The target is a DUF4189 domain-containing protein from Lysobacter, possibly a single domain of it: MKSLRTIPLIFMALYSGIVSACPPGSVLQKGNGWESCIQSSSASERGPSWKRQWGAVATDGAKGALGASIEADSKRSAEEIALRECSQDGGENCRIKIAYYNQCASVVSSYKTIYVQSAETREKAISEGMNRCVGAGEDGCQEFYSGCSLAKRIE

The starting design is a 92-residue minibinder: GKNEKVLNLPPGEVKKSDISKMSVEELAKLVDRFADEIEKRIKSLSKKERKEYLKMIKEVRKIIKKFKGNVIGMPVLYLKRYAKKLLDLLNQ

A model of the two together, with the target as the first chain:
Amino acid sequence: MKSLRTIPLIFMALYSGIVSACPPGSVLQKGNGWESCIQSSSASERGPSWKRQWGAVATDGAKGALGASIEADSKRSAEEIALRECSQDGGENCRIKIAYYNQCASVVSSYKTIYVQSAETREKAISEGMNRCVGAGEDGCQEFYSGCSLAKRIE
Amino acid sequence: GKNEKVLNLPPGEVKKSDISKMSVEELAKLVDRFADEIEKRIKSLSKKERKEYLKMIKEVRKIIKKFKGNVIGMPVLYLKRYAKKLLDLLNQ
């Protein structure tokens, strides 16, 4: 039978929502060449915890295949899902084009070139792709995908 | 080809997953057939009502023509998009 000394970790977990290296009701603040425990209403006023959510886009341009994932718990999971979706869409040589978190992504393509980008909002991601495509002077620019993987409120 | 059965199915029996796996040659044939069917169905509509359909069909045929000219690296992406869009219109 394995004997595990988890009691210290349990006590650490009891403090995790309040303080790591600072007394309760204060937070560690760092600047250029200094750090200090500062009494801050931010620790009590931050509101709920947020979970990072990942997304990814994979393509196979020769097959016109596109796979995308959103709301994944990790970068690797997001990439695996995107590659699987791309393969199911007929891709035979799918490659990850982007992995991102707490953002939105878009796929814009011309008749020649695919543009994949992320940005804070769906609209910004689409406009960035369109600007890149049209700015290159290419024909047929249009959106083929957009999606968001935004932070998720845990509490 | 790999999906020759799909080329002959009525629109109500075509699946979008089938479209996703078609070759560029198969997609060009499917899209051309769907465009022809849409053109037949809209003949009775007024010129104003037909305008958006005819604009889309014109663009689709332009893409097919560019493909025949060995033009671009992304023809499959566009043909799959338009095949699915035309399928939805035919199944309304």

The site comprises three stretches of the target, around Gly64, Tyr111 and Phe144, together with the acidic Asp89. The binder's fifth helix meets this surface with Met74, Val76, Leu77, Tyr78, Lys80 and Arg81. Ile63 and Lys66 of its fourth helix rest against target Tyr111, and Ser20 of its second helix reaches target Asp89.

All structures and effects on binding are computed, and none has been tested by experiment. Each mutant changes one binder residue and is compared with the parent sequence, meaning the best design so far.

The first mutation, p.Val76Phe, enlarges a side chain that lies against target Lys63 and Gly64. Predicted binding is essentially unchanged, so valine stays. The ring touches the same two residues, and changes elsewhere may cancel: binder Lys66 gains a salt bridge to target Asp139, for example, while binder Lys80 loses its bridge to target Asp89.

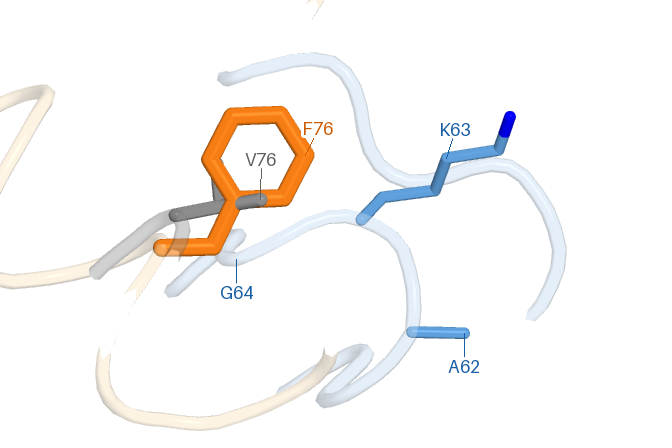
The p.Val76Phe mutation, with the old side chain gray, the new one orange, and target Ala62, Lys63 and Gly64 blue. Each close-up shows one of several predicted models, with close polar atoms joined by dashes; the text follows the consensus of the predictions, so the two can differ.

In p.Leu77Ser, a small polar residue replaces the leucine packed against target Gly64 and Phe144. The mutant is predicted to bind far more weakly and is discarded. No reliable bound model emerges, but serine probably cannot cover this nonpolar patch.

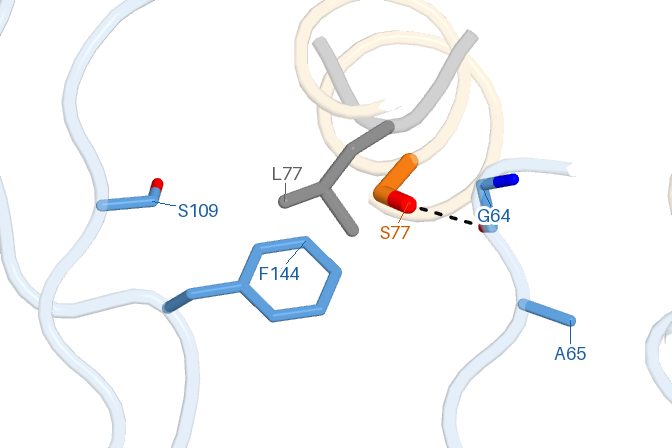
The p.Leu77Ser mutation beside target Gly64, Ala65, Ser109 and Phe144.

Binder Arg81 hydrogen-bonds to target Gln142 and the Glu143 backbone, and leans on Phe144. With p.Arg81Val, the design performs about the same in silico, and arginine is retained. Valine keeps only the Phe144 contact, suggesting that the arginine's hydrogen bonds bring little net benefit.

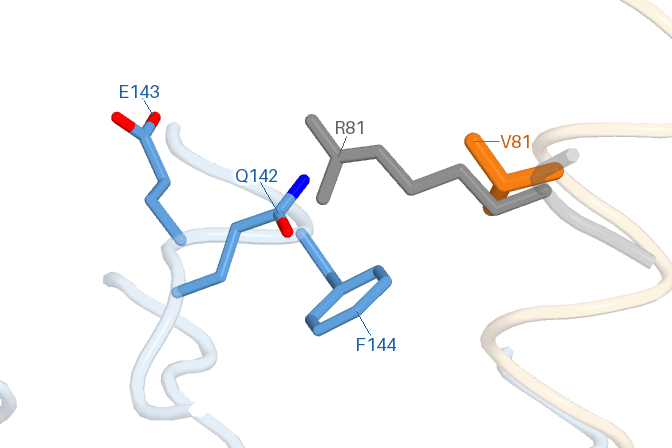
The p.Arg81Val mutation with target Gln142, Glu143 and Phe144.

The mutation p.Glu59Asp shortens an acidic residue in the fourth helix that has no lasting contact with the target. It is predicted to be neutral, and the parent sequence stands. Aspartate likewise finds no steady partner, which plausibly accounts for the result.

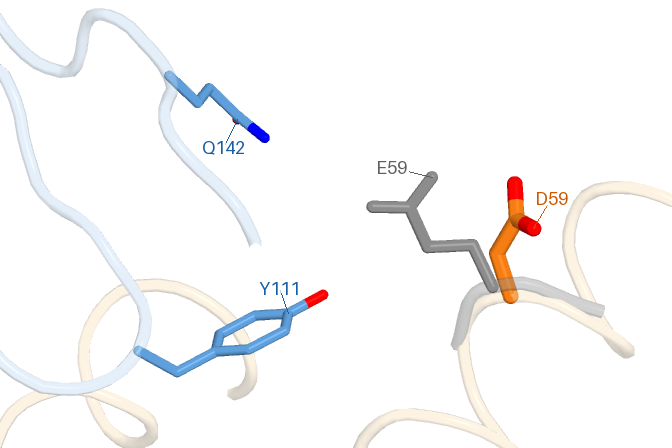
The p.Glu59Asp mutation, shown with target Tyr111 and Gln142.

Binder Lys80 donates hydrogen bonds to the target backbone at Gly64 and Asp89 and pairs with the charge of Asp89. Truncating it with p.Lys80Ala is predicted to destabilize the complex greatly, so lysine stays. The mutant cannot be placed confidently on the target, presumably because alanine has neither the reach nor the amino group for these interactions.

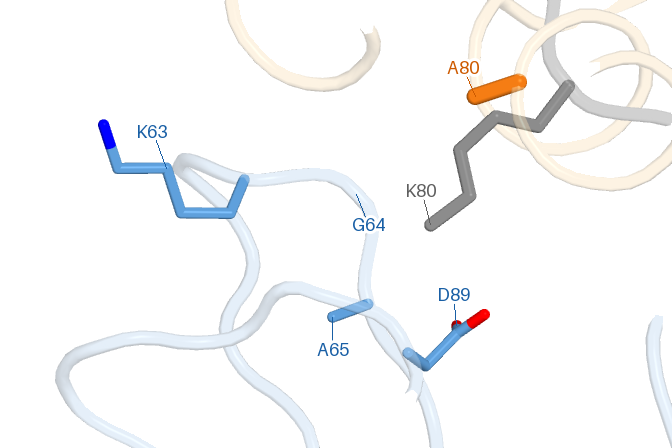
The p.Lys80Ala mutation among target Lys63, Gly64, Ala65 and Asp89.

Next, p.Lys80His offers the same target partners, Gly64 and Asp89, a polar ring. This mutant is predicted to bind much worse and is dropped. Its bound arrangement is uncertain, but histidine, being shorter and mostly uncharged, is probably a poor stand-in for a flexible chain ending in an ammonium group.

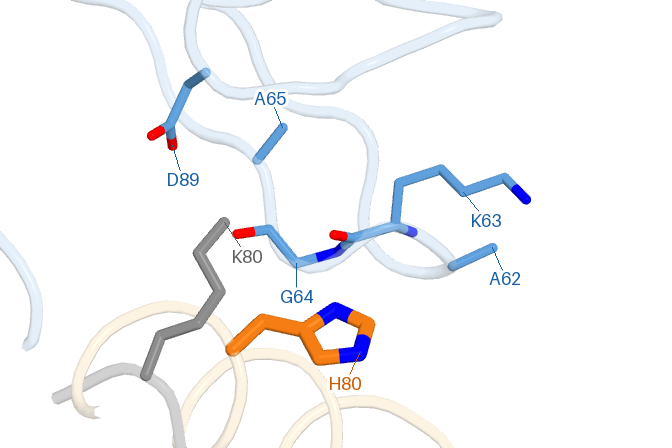
The p.Lys80His mutation with target Ala62 through Ala65 and Asp89.

With p.Gly73Met, a side chain is added to a loop glycine that only grazes target Gly61, Ala62 and Tyr111. The mutant underperforms in silico, and glycine is kept. There is no dependable model of the new contacts; methionine may crowd the target or disfavor the turn leading into the fifth helix.

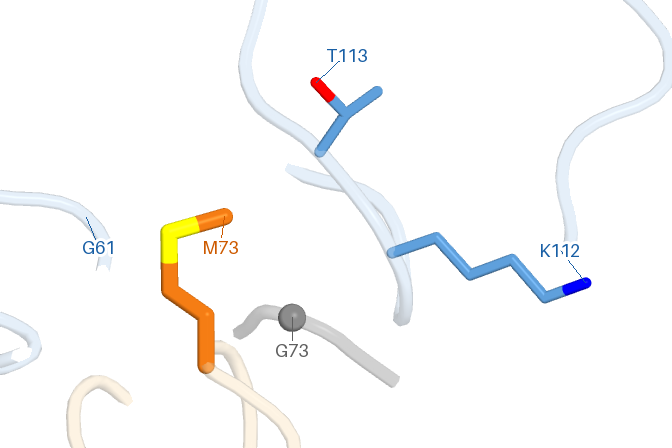
The p.Gly73Met mutation near target Gly61, Lys112 and Thr113.

The mutation p.Arg81His puts a compact ring in place of the arginine that contacts target Gln142, Glu143 and Phe144. Predicted to bind more tightly, this mutant becomes the parent sequence. Histidine gives up the hydrogen bonds but still lies against Phe144, and neighboring binder Tyr82 now hydrogen-bonds to target Gln142. The ring may suit the aromatic surface while letting Tyr82 engage, a gain not seen with valine.

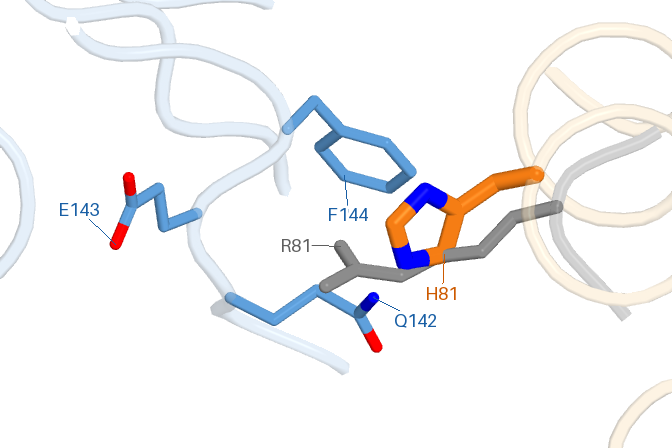
The p.Arg81His mutation beside target Gln142, Glu143 and Phe144.

In this background, p.Lys80Phe replaces a lysine that bonds to the target backbone at Lys63, Gly64 and Asp89 and forms the Asp89 salt bridge. The mutant underperforms severely in silico and is set aside. Its position on the target is unresolved. Taken with alanine and histidine, it suggests that the site needs a long, charged hydrogen-bond donor, for which bulk is no substitute.

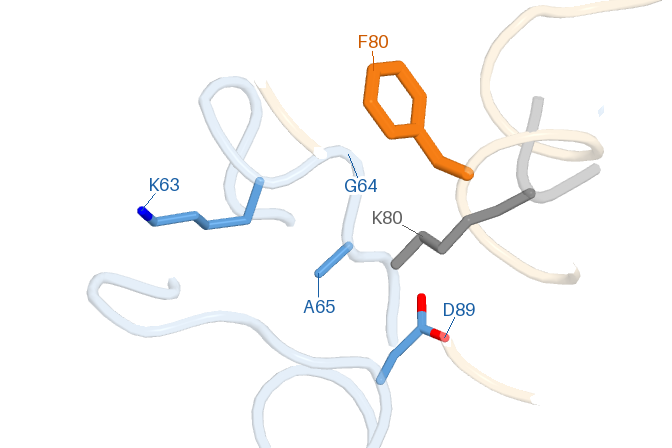
The p.Lys80Phe mutation with target Lys63, Gly64, Ala65 and Asp89.

In the second helix, p.Ser20Gly removes a side chain that touches and hydrogen-bonds to target Asp89. The mutant is predicted to bind far better and becomes the parent sequence, now carrying Gly20 and His81. Glycine only brushes target Gln88, Asp89 and Gly90, but three contacts appear elsewhere: binder Ser17 meets target Gln88, binder Lys66 forms a salt bridge with target Asp139, and binder Met74 makes a backbone-to-backbone hydrogen bond with target Gly61. Meanwhile, binder Leu77 leaves target Ile114, and binder Lys80 loses its Gly64 bond and Asp89 salt bridge. Removing the serine may let the whole binder settle into a more favorable position.

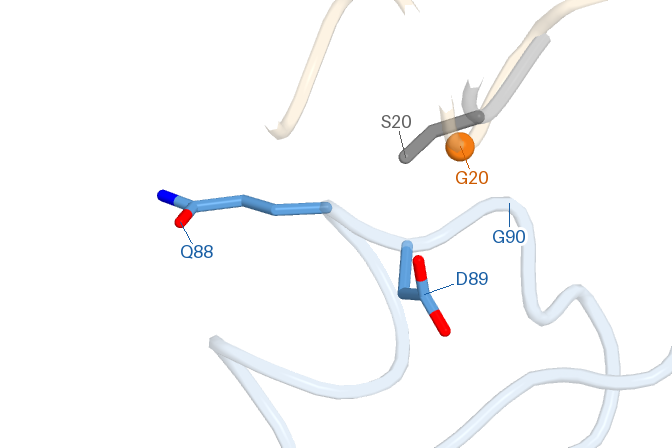
The p.Ser20Gly mutation facing target Gln88, Asp89 and Gly90.

The mutation p.Val71Asp introduces a negative charge at a loop position with no persistent target contact. Weaker binding is predicted, so valine remains. Aspartate makes no steady contact either, yet the three contacts gained with Gly20 disappear and binder Leu77 returns to target Ile114. The effect is probably indirect, perhaps through the shape of the loop.

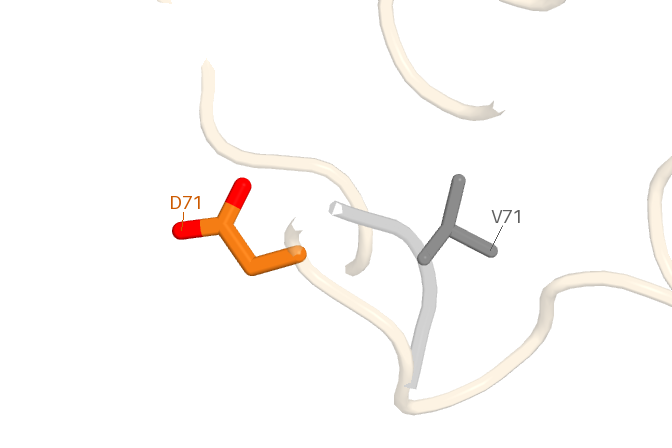
The p.Val71Asp mutation, with no target residue close enough to draw.

One position earlier, p.Asn70Lys places a positive charge on another loop residue without a regular partner on the target. It is predicted to destabilize the complex severely and is not kept. Lysine does not engage the target, and the same three contacts are lost. Asparagine may support the loop's conformation, although the contacts do not explain why this penalty exceeds the previous one.

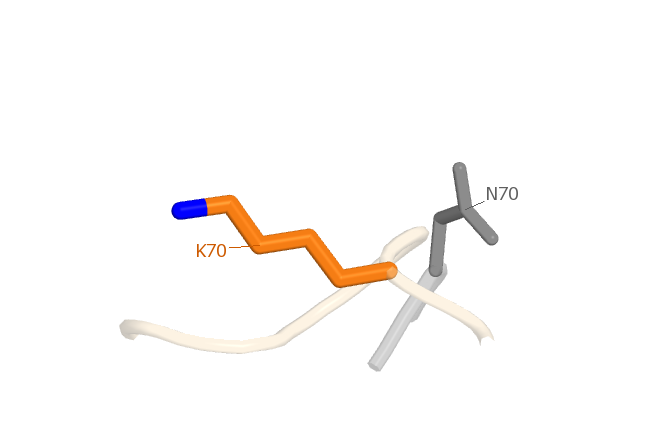
The p.Asn70Lys mutation, with no target residue in range.

The mutation p.Glu59Asn removes the charge from the fourth-helix glutamate, which still lacks a steady target contact. Predicted binding hardly moves, and the parent sequence is unchanged. Asparagine also stays free of the target. The backbone bond from binder Met74 to target Gly61 is lost, so that bond alone seems not to be decisive.

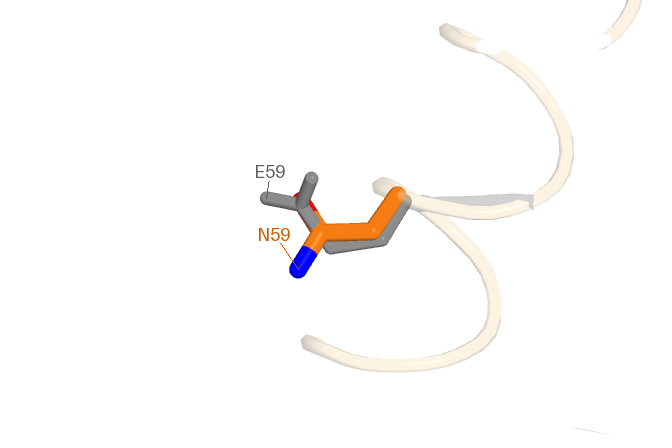
The p.Glu59Asn mutation, with no target residue near enough to show.

In p.His81Trp, a larger ring replaces the histidine resting on target Phe144. The mutant is predicted to bind much more weakly, and histidine stays. Tryptophan still touches Phe144, but the three contacts gained with Gly20 vanish. All four residues examined here reach Phe144, so the likely difference is that a broad, rigid indole shifts the binder's seating.

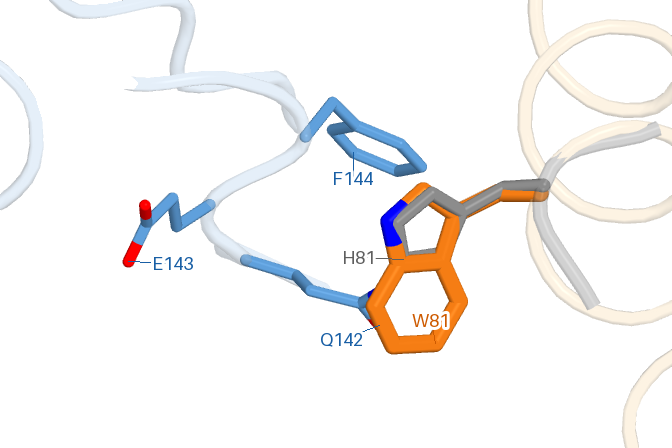
The p.His81Trp mutation with target Gln142, Glu143 and Phe144.

The mutation p.Ile72Thr makes a loop residue with no stable target contact smaller and more polar. In silico the mutant underperforms, and isoleucine is retained. Threonine grazes target Ala62, and binder Lys21 gains a hydrogen bond to the backbone of target Ser87, but the same three contacts are again lost. Isoleucine may help hold the loop in shape.

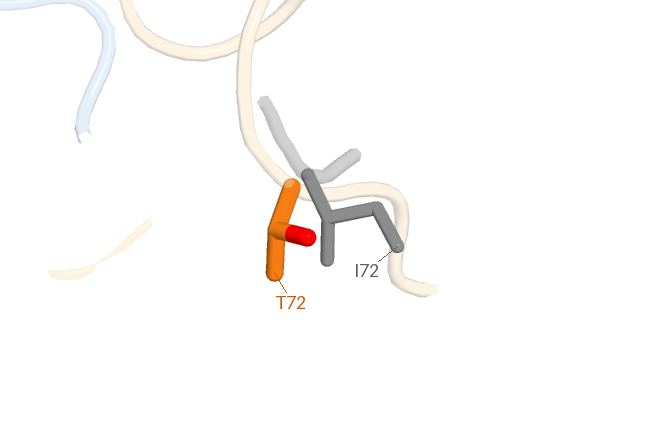
The p.Ile72Thr mutation, with no target residue close enough to appear.

The best design overall is p.Ser20Gly + p.Arg81His, which far outperforms the starting design in silico and has a confidently modeled interface: GKNEKVLNLPPGEVKKSDIGKMSVEELAKLVDRFADEIEKRIKSLSKKERKEYLKMIKEVRKIIKKFKGNVIGMPVLYLKHYAKKLLDLLNQ

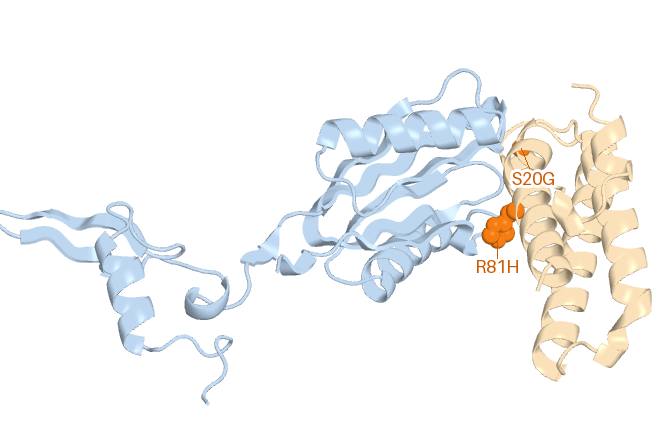
The final complex, with the target pale blue, the binder pale orange, and the changes p.Ser20Gly + p.Arg81His as orange spheres.

The predictions favor a binder whose fifth helix covers the target's nonpolar surface. Binder Leu77 supplies an aliphatic side chain against target Gly64 and Phe144, and binder Met74 lies on target Gly61, Tyr111 and Ile114. Binder Tyr78 spans target Tyr111 and Phe144 while hydrogen-bonding to nearby backbone. Binder Ile63, Lys66, Phe67 and Pro75 also gather around target Tyr111. Of these positions only 77 is probed by mutation, so the roles of the others rest on modeled contacts.

Near target Asp89, the predictions favor lysine at binder position 80, donating hydrogen bonds to the target backbone, and glycine at position 20. In the final model, binder Lys84 supplies the salt bridge to Asp89, and binder Lys66 pairs with target Asp139. Beside target Phe144, a modest ring, histidine, does best at binder position 81.

Binder positions 59 and 76 tolerate the substitutions examined, without gain. The changes to avoid, on these predictions, are a small polar residue at 77, replacement of Lys80, a ring as large as tryptophan at 81, and disturbance of the loop from Asn70 to Gly73, which appears to matter although it scarcely touches the target.